Mutating a nanobody against a PemK/MazF family toxin

The target is a type II toxin-antitoxin system PemK/MazF family toxin from Hymenobacter sp. CCM 8763.

Target sequence: MVVGTLVRSPVPDTTPPKFKFWVIIGFADEGAEMGVVYLNTQPNAFIQRNPVLAALQMPVRHDARNLVDYDCYADCTELKRKSTAAIQQQLADEPAFVRGILEPAELAVLQAALRTSPKISPRDKKRFGIW

Starting nanobody, numbered sequentially along the chain: QVQLQESGGGLVQAGGSLKLSCTASGLTSSIKRMGWFRQIARKKREFVASILTIVGLTNYLDSVKGRFIISRDDAKNTLYLQMNSLKPEDTAVYYCAASRKVKGYSNPEKYDYWGQGTQVTVSS

Co-folded model of the target and the binder:
């Protein structure tokens, strides 16, 4: 349930906050920080123009599991950080935000892509267990 | 304002198994981590295992890894410790504890709420 858990929740990355799908990839600092990957329906234009970054957009398909509501791409160019305490509170208040868990093979694809990203420092890869 | 109550302790032969339970009641939504500690007379409480609520990240004392399994049933607000391959050195009073914090999982001073303890005795 911990690593590979897929969540749909409001995120503060936009104003106003928008719902996004994201996957837990790892934890740092005794579990106080979590590293996650955001999902998008389409990569942005900057990513599409860069073949290295475009290759790090990993499909997450809609299927009978209903982990996502539509076909998505996991943006494995970046690892976003979240406060574990804040997410624990949010999910305690809104348990339905948890959609399920990726299969081990699906998670491994995301982890492999993240290991190669030029936008994630070696230190952060090590800290979140994707080095 | 969280109350913890343990159960499941007892006497068991070495190599045997026990499952401890801890039911939480009160204002449990503030709890970020739960754990098990154990204490032998005249010694400091020893960390055994912990679990983050909701996300379920676990930590274990090295000497119990692979033998003990911590888990939680969110619907019942109940924490479990499955203890397998028990040894005489596992004999102790086992305490359930809960924390409003994520960090400090092995430090008893970081836990806000404690149960009364349940005796586990492992005979050789």
């Amino acid at each position: 349930m911990v690593v590979g858990t897929l969540v749909r929740s409001p995120v503060p990355d936009t104003t106003p906050p928008k719902f996004k799908f994201w996957v837990i990839i790892g934890f740092a600092d005794e579990g106080a920080e979590m590293g996650v990957v955001y999902l998008n329906t389409q990569p942005n234009a900057f990513i599409q123009r860069n073949p290295v970054l475009a290759a790090l957009q990993m499909p997450v398909r809609h299927d009978a599991r209903n982990l996502v509501d539509y076909d998505c791409y996991a943006d494995c160019t970046e690892l976003k950080r979240k406060s574990t305490a804040a997410i624990q509170q949010q999910l305690a208040d809104e348990p339905a935000f948890v959609r399920g868990i990726l299969e081990p093979a699906e998670l491994a694809v995301l982890q492999a892509a993240l290991r190669t990203s030029p936008k994630i420092s070696p230190r952060d890869k090590k800290r979140f267990g994707i080095w | 304002q969280v109350q913890l109550q343990e159960s499941g302790g007892g006497l068991v032969q070495a190599g045997g198994s026990l499952k401890l339970s801890c039911t939480a009641s009160g204002l449990t939504s503030s709890i970020k981590r739960m754990g098990w500690f154990r204490q032998i007379a005249r010694k400091k409480r020893e960390f055994v295992a912990s679990i983050l609520t909701i996300v379920g990240l676990t930590n274990y004392l090295d000497s119990v890894k692979g033998r003990f399994i911590i888990s939680r049933d969110d619907a019942k607000n109940t924490l479990y410790l499955q203890m397998n391959s028990l040894k005489p050195e596992d004999t102790a009073v086992y305490y359930c504890a809960a924390s409003r914090k994520v960090k400090g999982y092995s430090n008893p001073e970081k836990y806000d709420y404690w149960g009364q303890g349940t005796q586990v005795t492992v005979s050789s």

All structures and outcomes here are computed predictions, and none comes from a measurement.

The first mutant puts tyrosine in place of Leu57, a CDR2 residue that rests against the target's Val2 and Phe27. Set against the starting design, its predicted binding is superior. Tyr57 keeps the target's Phe27 and trades Val2 for Glu30 and Gly31, while the binder's Leu52 also meets Gly31. The longer, aromatic side chain probably bridges the target's strand and adjoining loop better. This mutant becomes the template, the design on which further mutations are made.

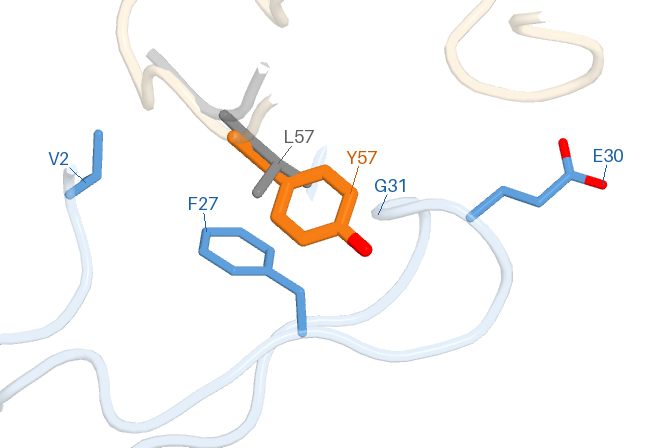
Tyrosine in place of Leu57, with the old side chain gray, the new one orange and the target's Val2, Phe27, Glu30 and Gly31 blue. Dashes in these pictures mark polar contacts in a single prediction; the text goes by what most predictions agree on, which may be fewer bonds.

The next mutant has isoleucine in place of Lys103 and threonine in place of Tyr105, both in CDR3. Lys103 forms a salt bridge with the target's Asp29 and touches Ala32, while Tyr105 lies against Glu30. Predicted binding is judged far worse, and no reliable complex emerges. Removing a positive charge beside an acidic loop is a plausible cause, though the loss of the tyrosine ring may also matter.

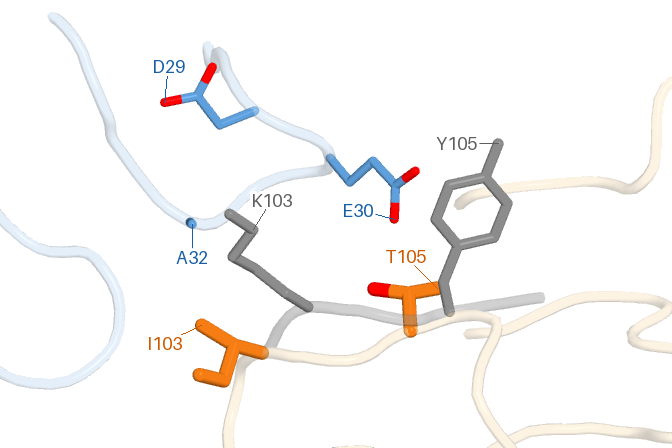
Isoleucine in place of Lys103 and threonine in place of Tyr105, with the target's Asp29, Glu30 and Ala32.

Now lysine goes in place of Val55 in CDR2, and alanine in place of Val102 in CDR3. Val55 contacts the target's Val2, Phe27 and Gln88, and Val102 contacts Gly31, Ala32 and Ala85. Interaction is predicted to be strongly disfavoured, with the binder's position left uncertain. Lysine brings a charge to a largely hydrophobic patch and alanine offers less surface for packing, so either could be responsible.

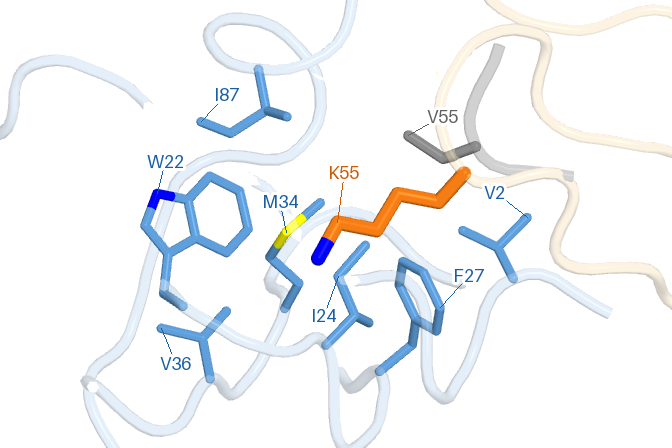
Lysine in place of Val55, laid onto the earlier design's pose, with target residues including Val2, Phe27, Met34 and Ile87.

Another mutant carries arginine in place of Lys32 in CDR1 and phenylalanine in place of Ile54 in CDR2. In the template, Lys32 leans on the target's Gln88 and hydrogen bonds to it through its backbone, and Ile54 touches Leu91. With these mutations, predicted affinity rises. Arg32 keeps the Gln88 contacts, reaches Ala85 and hydrogen bonds to Gln89. Phe54 covers both Leu91 and Ala92, although the binder's Val55 loses touch with Gln88. The larger side chains may fit this target helix more fully, but neither can be credited alone. Both join Tyr57 in the template.

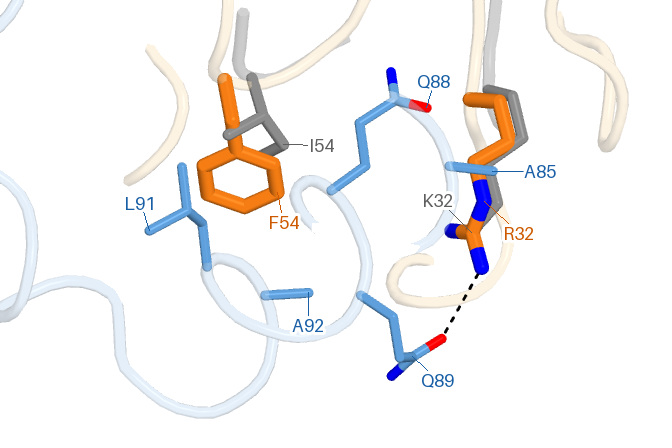
Arginine in place of Lys32 and phenylalanine in place of Ile54, with the target's Ala85, Gln88, Gln89, Leu91 and Ala92.

Next come valine in place of Gly56 in CDR2 and threonine in place of Arg100 in CDR3. Gly56 only grazes the target's Val2, and Arg100 makes no lasting contact. Recognition is expected to deteriorate sharply, and the model settles on no dependable arrangement. Such sparse contacts do not explain the loss, though either mutation might alter the shape of its loop.

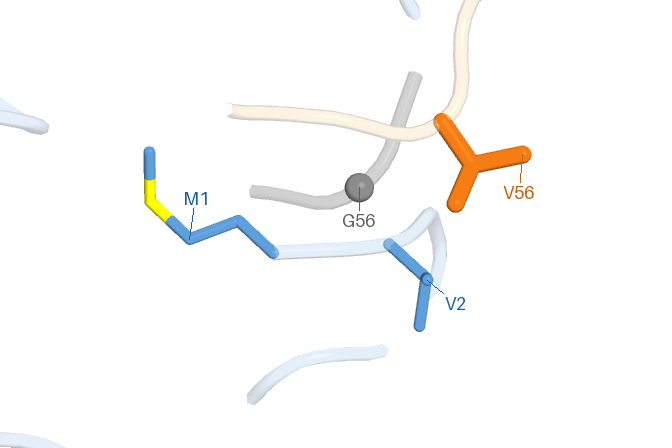
Valine in place of Gly56, with the target's Met1 and Val2.

The following mutant has isoleucine in place of Arg33 in CDR1 and lysine in place of Tyr105. Arg33 hydrogen bonds to the backbone of the target's Glu30, a residue that Tyr105 just brushes in this template. Modelled binding is severely impaired, leaving no trustworthy complex to inspect. Isoleucine's side chain cannot make the arginine's hydrogen bond, which may contribute, but the lysine's effect is not separated from it.

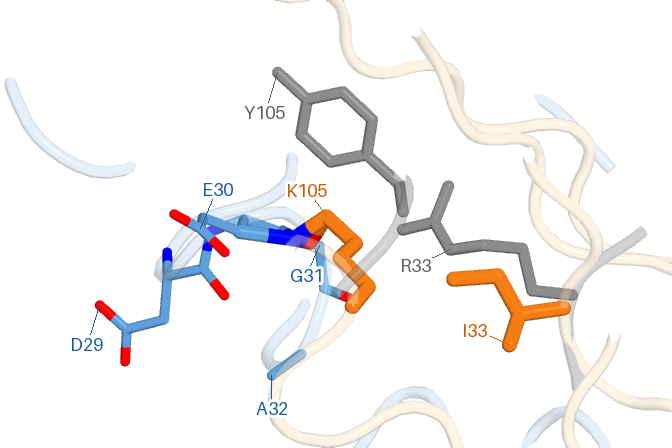
Isoleucine in place of Arg33 and lysine in place of Tyr105, with the target's Asp29, Glu30, Gly31 and Ala32.

Valine in place of Gly56, the glycine that skims the target's Val2, is now tried alone. Against the template, predicted binding is far inferior, again without a credible placement. So the valine is enough to cause a large loss in this sequence, even with Arg100 intact. Glycine permits backbone shapes that valine resists, and CDR2 as it stands may depend on that freedom.

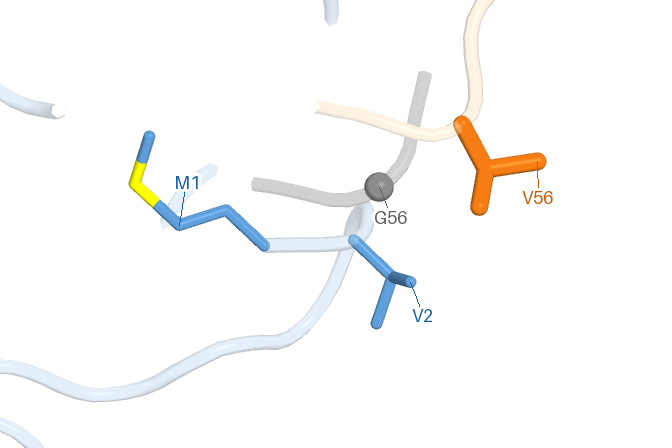
Valine in place of Gly56 as a single mutation, with the target's Met1 and Val2.

Leucine then goes in place of both Phe54 and Val102. Phe54 lies over the target's Leu91 and Ala92, and Val102 sits against Ala32 and Ala85. Computed binding is judged much worse, and the complex is not placed with any certainty. Both positions stay hydrophobic, so shape probably matters here: one loses a flat ring, and the other gains length beside the target's small alanines.

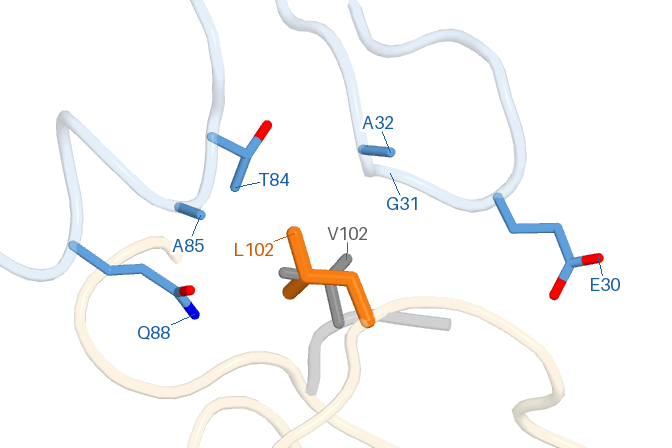
Leucine in place of Val102, with target residues including Gly31, Ala32, Ala85 and Gln88.

The next mutant puts glycine in place of Phe54 and serine in place of Tyr57. The first ring covers the target's Leu91 and Ala92, and the second covers Phe27, Glu30 and Gly31. Interaction is predicted to be heavily disfavoured, with no convincing binding mode. Removing both rings strips away much of CDR2's packing surface, which is the likely reason.

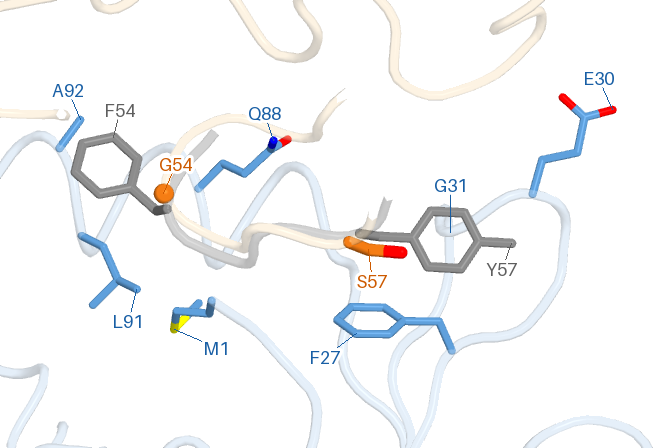
Glycine in place of Phe54 and serine in place of Tyr57, with target residues including Phe27, Glu30, Gly31, Leu91 and Ala92.

Now valine goes in place of Thr53, a CDR2 residue that hydrogen bonds to the target's Gln88 through both its backbone and its side chain. Predicted affinity holds roughly steady. Val53 keeps the backbone bond but has no hydroxyl for the other, while the binder's Phe54 gains a backbone-to-backbone hydrogen bond with the target's Met1. Loss and gain may offset each other. The template keeps Thr53.

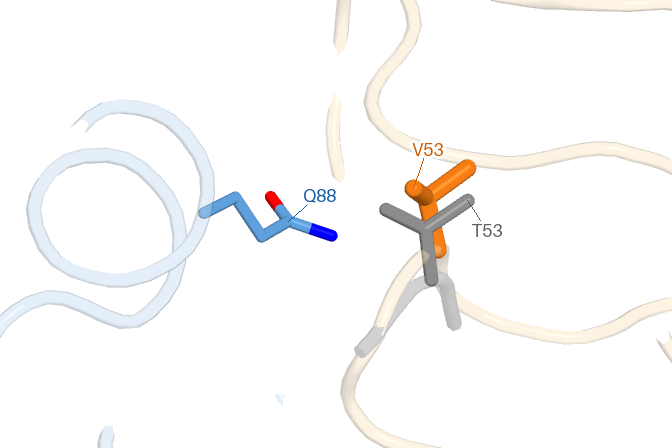
Valine in place of Thr53, with the target's Gln88.

Another mutant combines serine in place of Leu52, in CDR2, with leucine in place of Tyr57. Leu52 touches the target's Gly31, and Tyr57 spans Phe27, Glu30 and Gly31. Recognition is expected to deteriorate greatly, and no reliable complex forms in the model. Going back to Leu57 undoes an earlier gain, but the starting design did dock with that leucine, so the small, polar Ser52 may add to the damage.

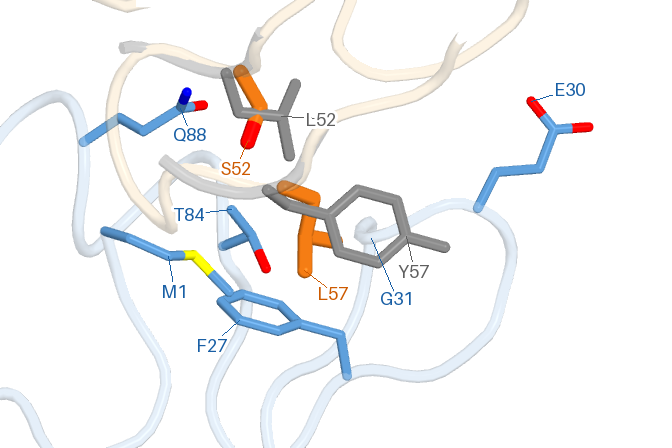
Serine in place of Leu52 and leucine in place of Tyr57, laid onto the earlier design's pose, with target residues including Phe27, Glu30 and Gly31.

Next, asparagine goes in place of Leu52, which meets the target's Gly31, and isoleucine in place of Val55, which meets Phe27. Modelled binding is impaired. Ile55 still packs against Phe27, but Asn52 only skims Glu30 and Gly31. The binder's Phe54 leaves the target's Ala92 for Gln88 and Met1, making a backbone hydrogen bond with the latter. The binder's Arg32 and Thr53 lose their backbone bonds to Gln88. A looser hold on the target helix probably outweighs the new contacts.

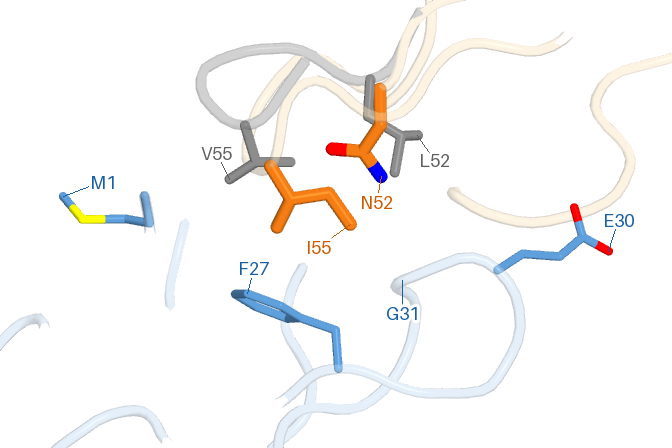
Asparagine in place of Leu52 and isoleucine in place of Val55, with the old binder laid onto the new pose and the target's Met1, Phe27, Glu30 and Gly31.

Proline in place of Leu52 is then tried alone, again changing the residue beside the target's Gly31. Set against the template, predicted binding is greatly inferior, and the binder finds no well-defined position. Proline shortens the side chain and constrains the backbone. Together with the serine and asparagine mutants, this suggests that leucine's hydrophobic bulk helps seat CDR2.

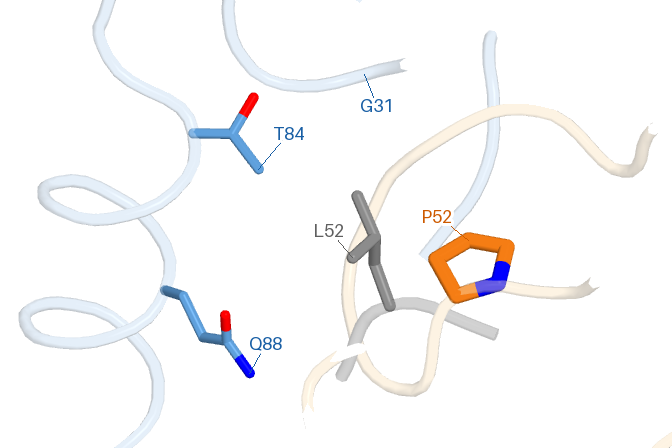
Proline in place of Leu52, with the target's Gly31, Thr84 and Gln88.

The following mutant pairs valine in place of Thr53 with valine in place of Gly56. Thr53 hydrogen bonds to the target's Gln88, and Gly56 lightly touches Val2. Predicted binding is judged far better. Val53 retains the backbone bond to Gln88, and Val56 packs against Val2. The binder's Val56 and Phe54 both form backbone-to-backbone hydrogen bonds with the target's Met1, and Phe54 also meets Gln88.

Alone, Val53 is about neutral and Val56 is very harmful in the predictions, so the benefit belongs to the pair. One reading is that Val53 lets CDR2 settle against the target's N-terminus, in a shape where Val56 fits. Both mutations enter the template.

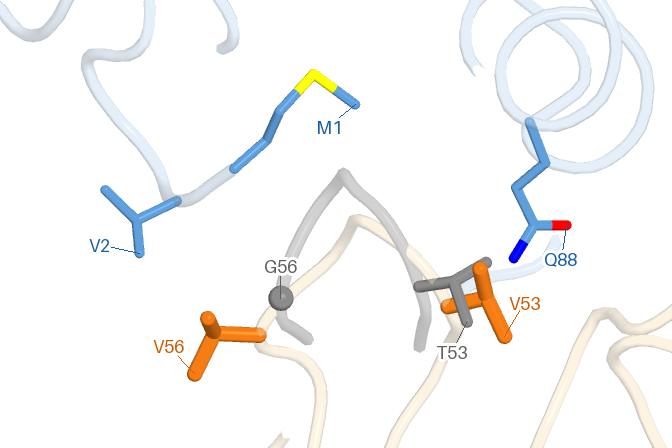
Valine in place of both Thr53 and Gly56, with the target's Met1, Val2 and Gln88.

Now leucine goes in place of Arg32 and tryptophan in place of Tyr57. Arg32 lies along the target's Ala85 and Gln88 and hydrogen bonds to Gln88 and Gln89, while Tyr57 rests on Phe27, Glu30 and Gly31. Interaction is predicted to be strongly disfavoured, with no dependable structure for the complex. Leucine cannot bond to Gln89 as arginine does, and tryptophan may be too broad for the tyrosine's site.

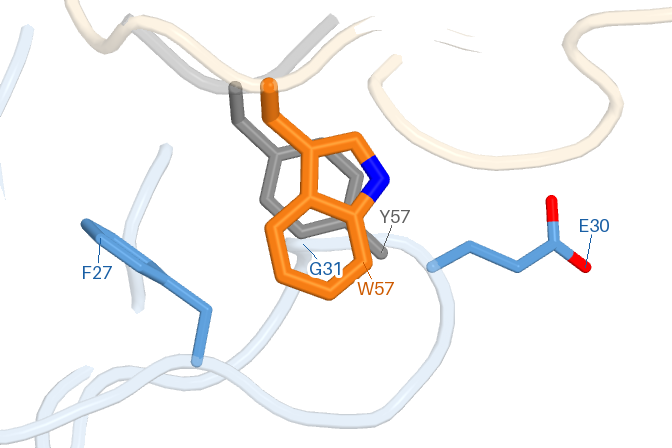
Tryptophan in place of Tyr57, with the target's Phe27, Glu30 and Gly31.

Another mutant has asparagine in place of Arg32, which engages the target's Ala85, Gln88 and Gln89, and leucine in place of Val102, which touches Ala32 and Ala85. Computed affinity falls steeply. Asn32 hardly reaches Gln88, and Leu102 keeps only Ala32. Elsewhere, the binder's Val53 loses its bond to Gln88, Phe54 leaves Ala92, and Lys103 stops packing on Asp29. In return, the binder's Val55 touches Thr84 and Tyr105 makes a backbone bond to Glu30. The binder appears to shift on the target helix, perhaps because asparagine is too short or leucine too long.

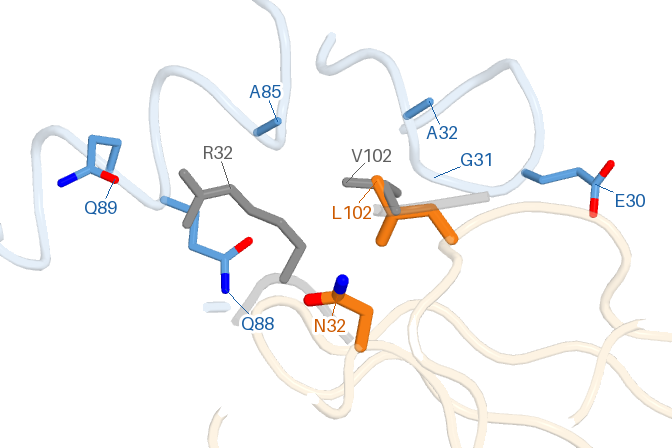
Asparagine in place of Arg32 and leucine in place of Val102, with target residues including Ala32, Ala85, Gln88 and Gln89.

Glutamine then goes in place of Arg32, with lysine in place of Tyr105. The arginine holds the target's Ala85, Gln88 and Gln89, and the tyrosine lies on Glu30. Recognition is expected to deteriorate markedly. Gln32 makes only a hydrogen bond to Gln88. Lys105 packs on Glu30 and bonds to it through its backbone, and the binder's Arg33 bonds to Glu30's backbone. Phe54 moves from the target's Ala92 to Met1 and Ile87, Val53 loses its Gln88 bond, and Val102 loses Ala85. Once again, gains at the acidic loop seem unable to make up for a disturbed fit on the helix.

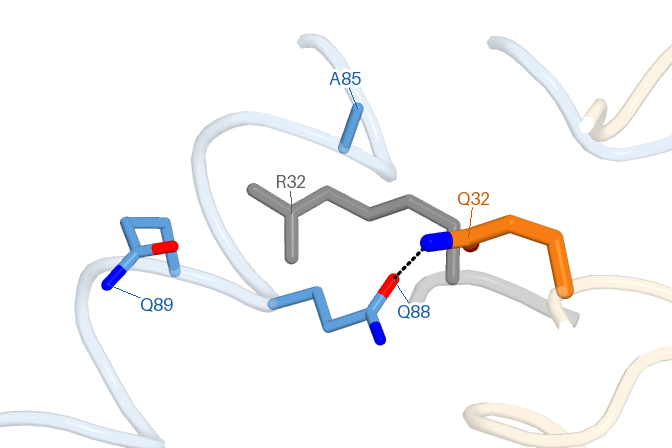
Glutamine in place of Arg32, with the target's Ala85, Gln88 and Gln89.

The best design overall is the template carrying Arg32, Val53, Phe54, Val56 and Tyr57. It is predicted to bind far better than the starting nanobody, and its interface is modelled with confidence.

Final sequence: QVQLQESGGGLVQAGGSLKLSCTASGLTSSIRRMGWFRQIARKKREFVASILVFVVYTNYLDSVKGRFIISRDDAKNTLYLQMNSLKPEDTAVYYCAASRKVKGYSNPEKYDYWGQGTQVTVSS

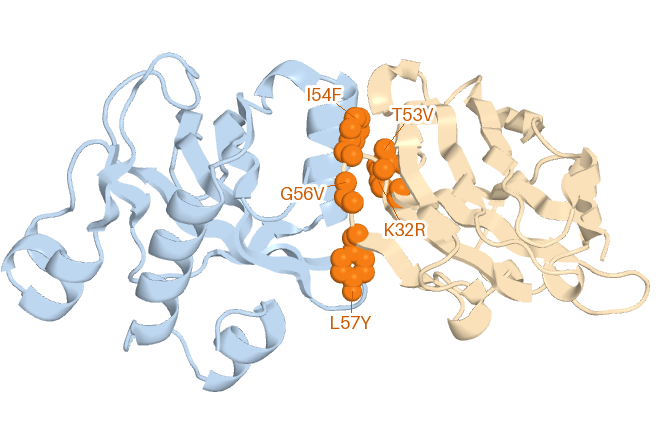
The whole final complex, with the target pale blue, the binder pale orange and the side chains that differ from the start as orange spheres.

The predictions favor a binder that holds the target's helix, N-terminus and acidic loop together. On the helix, they favor a long, hydrogen-bonding arginine at binder position 32 for the target's Ala85, Gln88 and Gln89, and phenylalanine at 54 over Leu91 and Ala92. Backbone bonds from binder positions 32 and 53 to Gln88 appear worth preserving. At the N-terminus, valines at 53 and 56 are favored as a pair, with CDR2's backbone bonded to the target's Met1.

Around the target's Phe27 and Gly31, the favored binder has leucine at 52, valine at 55 and tyrosine at 57. In CDR3 it keeps a compact valine at 102 against the target's alanines, a positive Lys103 for Asp29, and Gly104 and Tyr105 along Glu30.

The predictions argue against proline at binder position 52, and against valine at 56 while threonine remains at 53. With less certainty, since these mutations come only in pairs, they discourage shorter residues at 32, loss of Arg33 or Lys103, polar residues at 52, charge at 55, resizing Val102, and removing both CDR2 rings.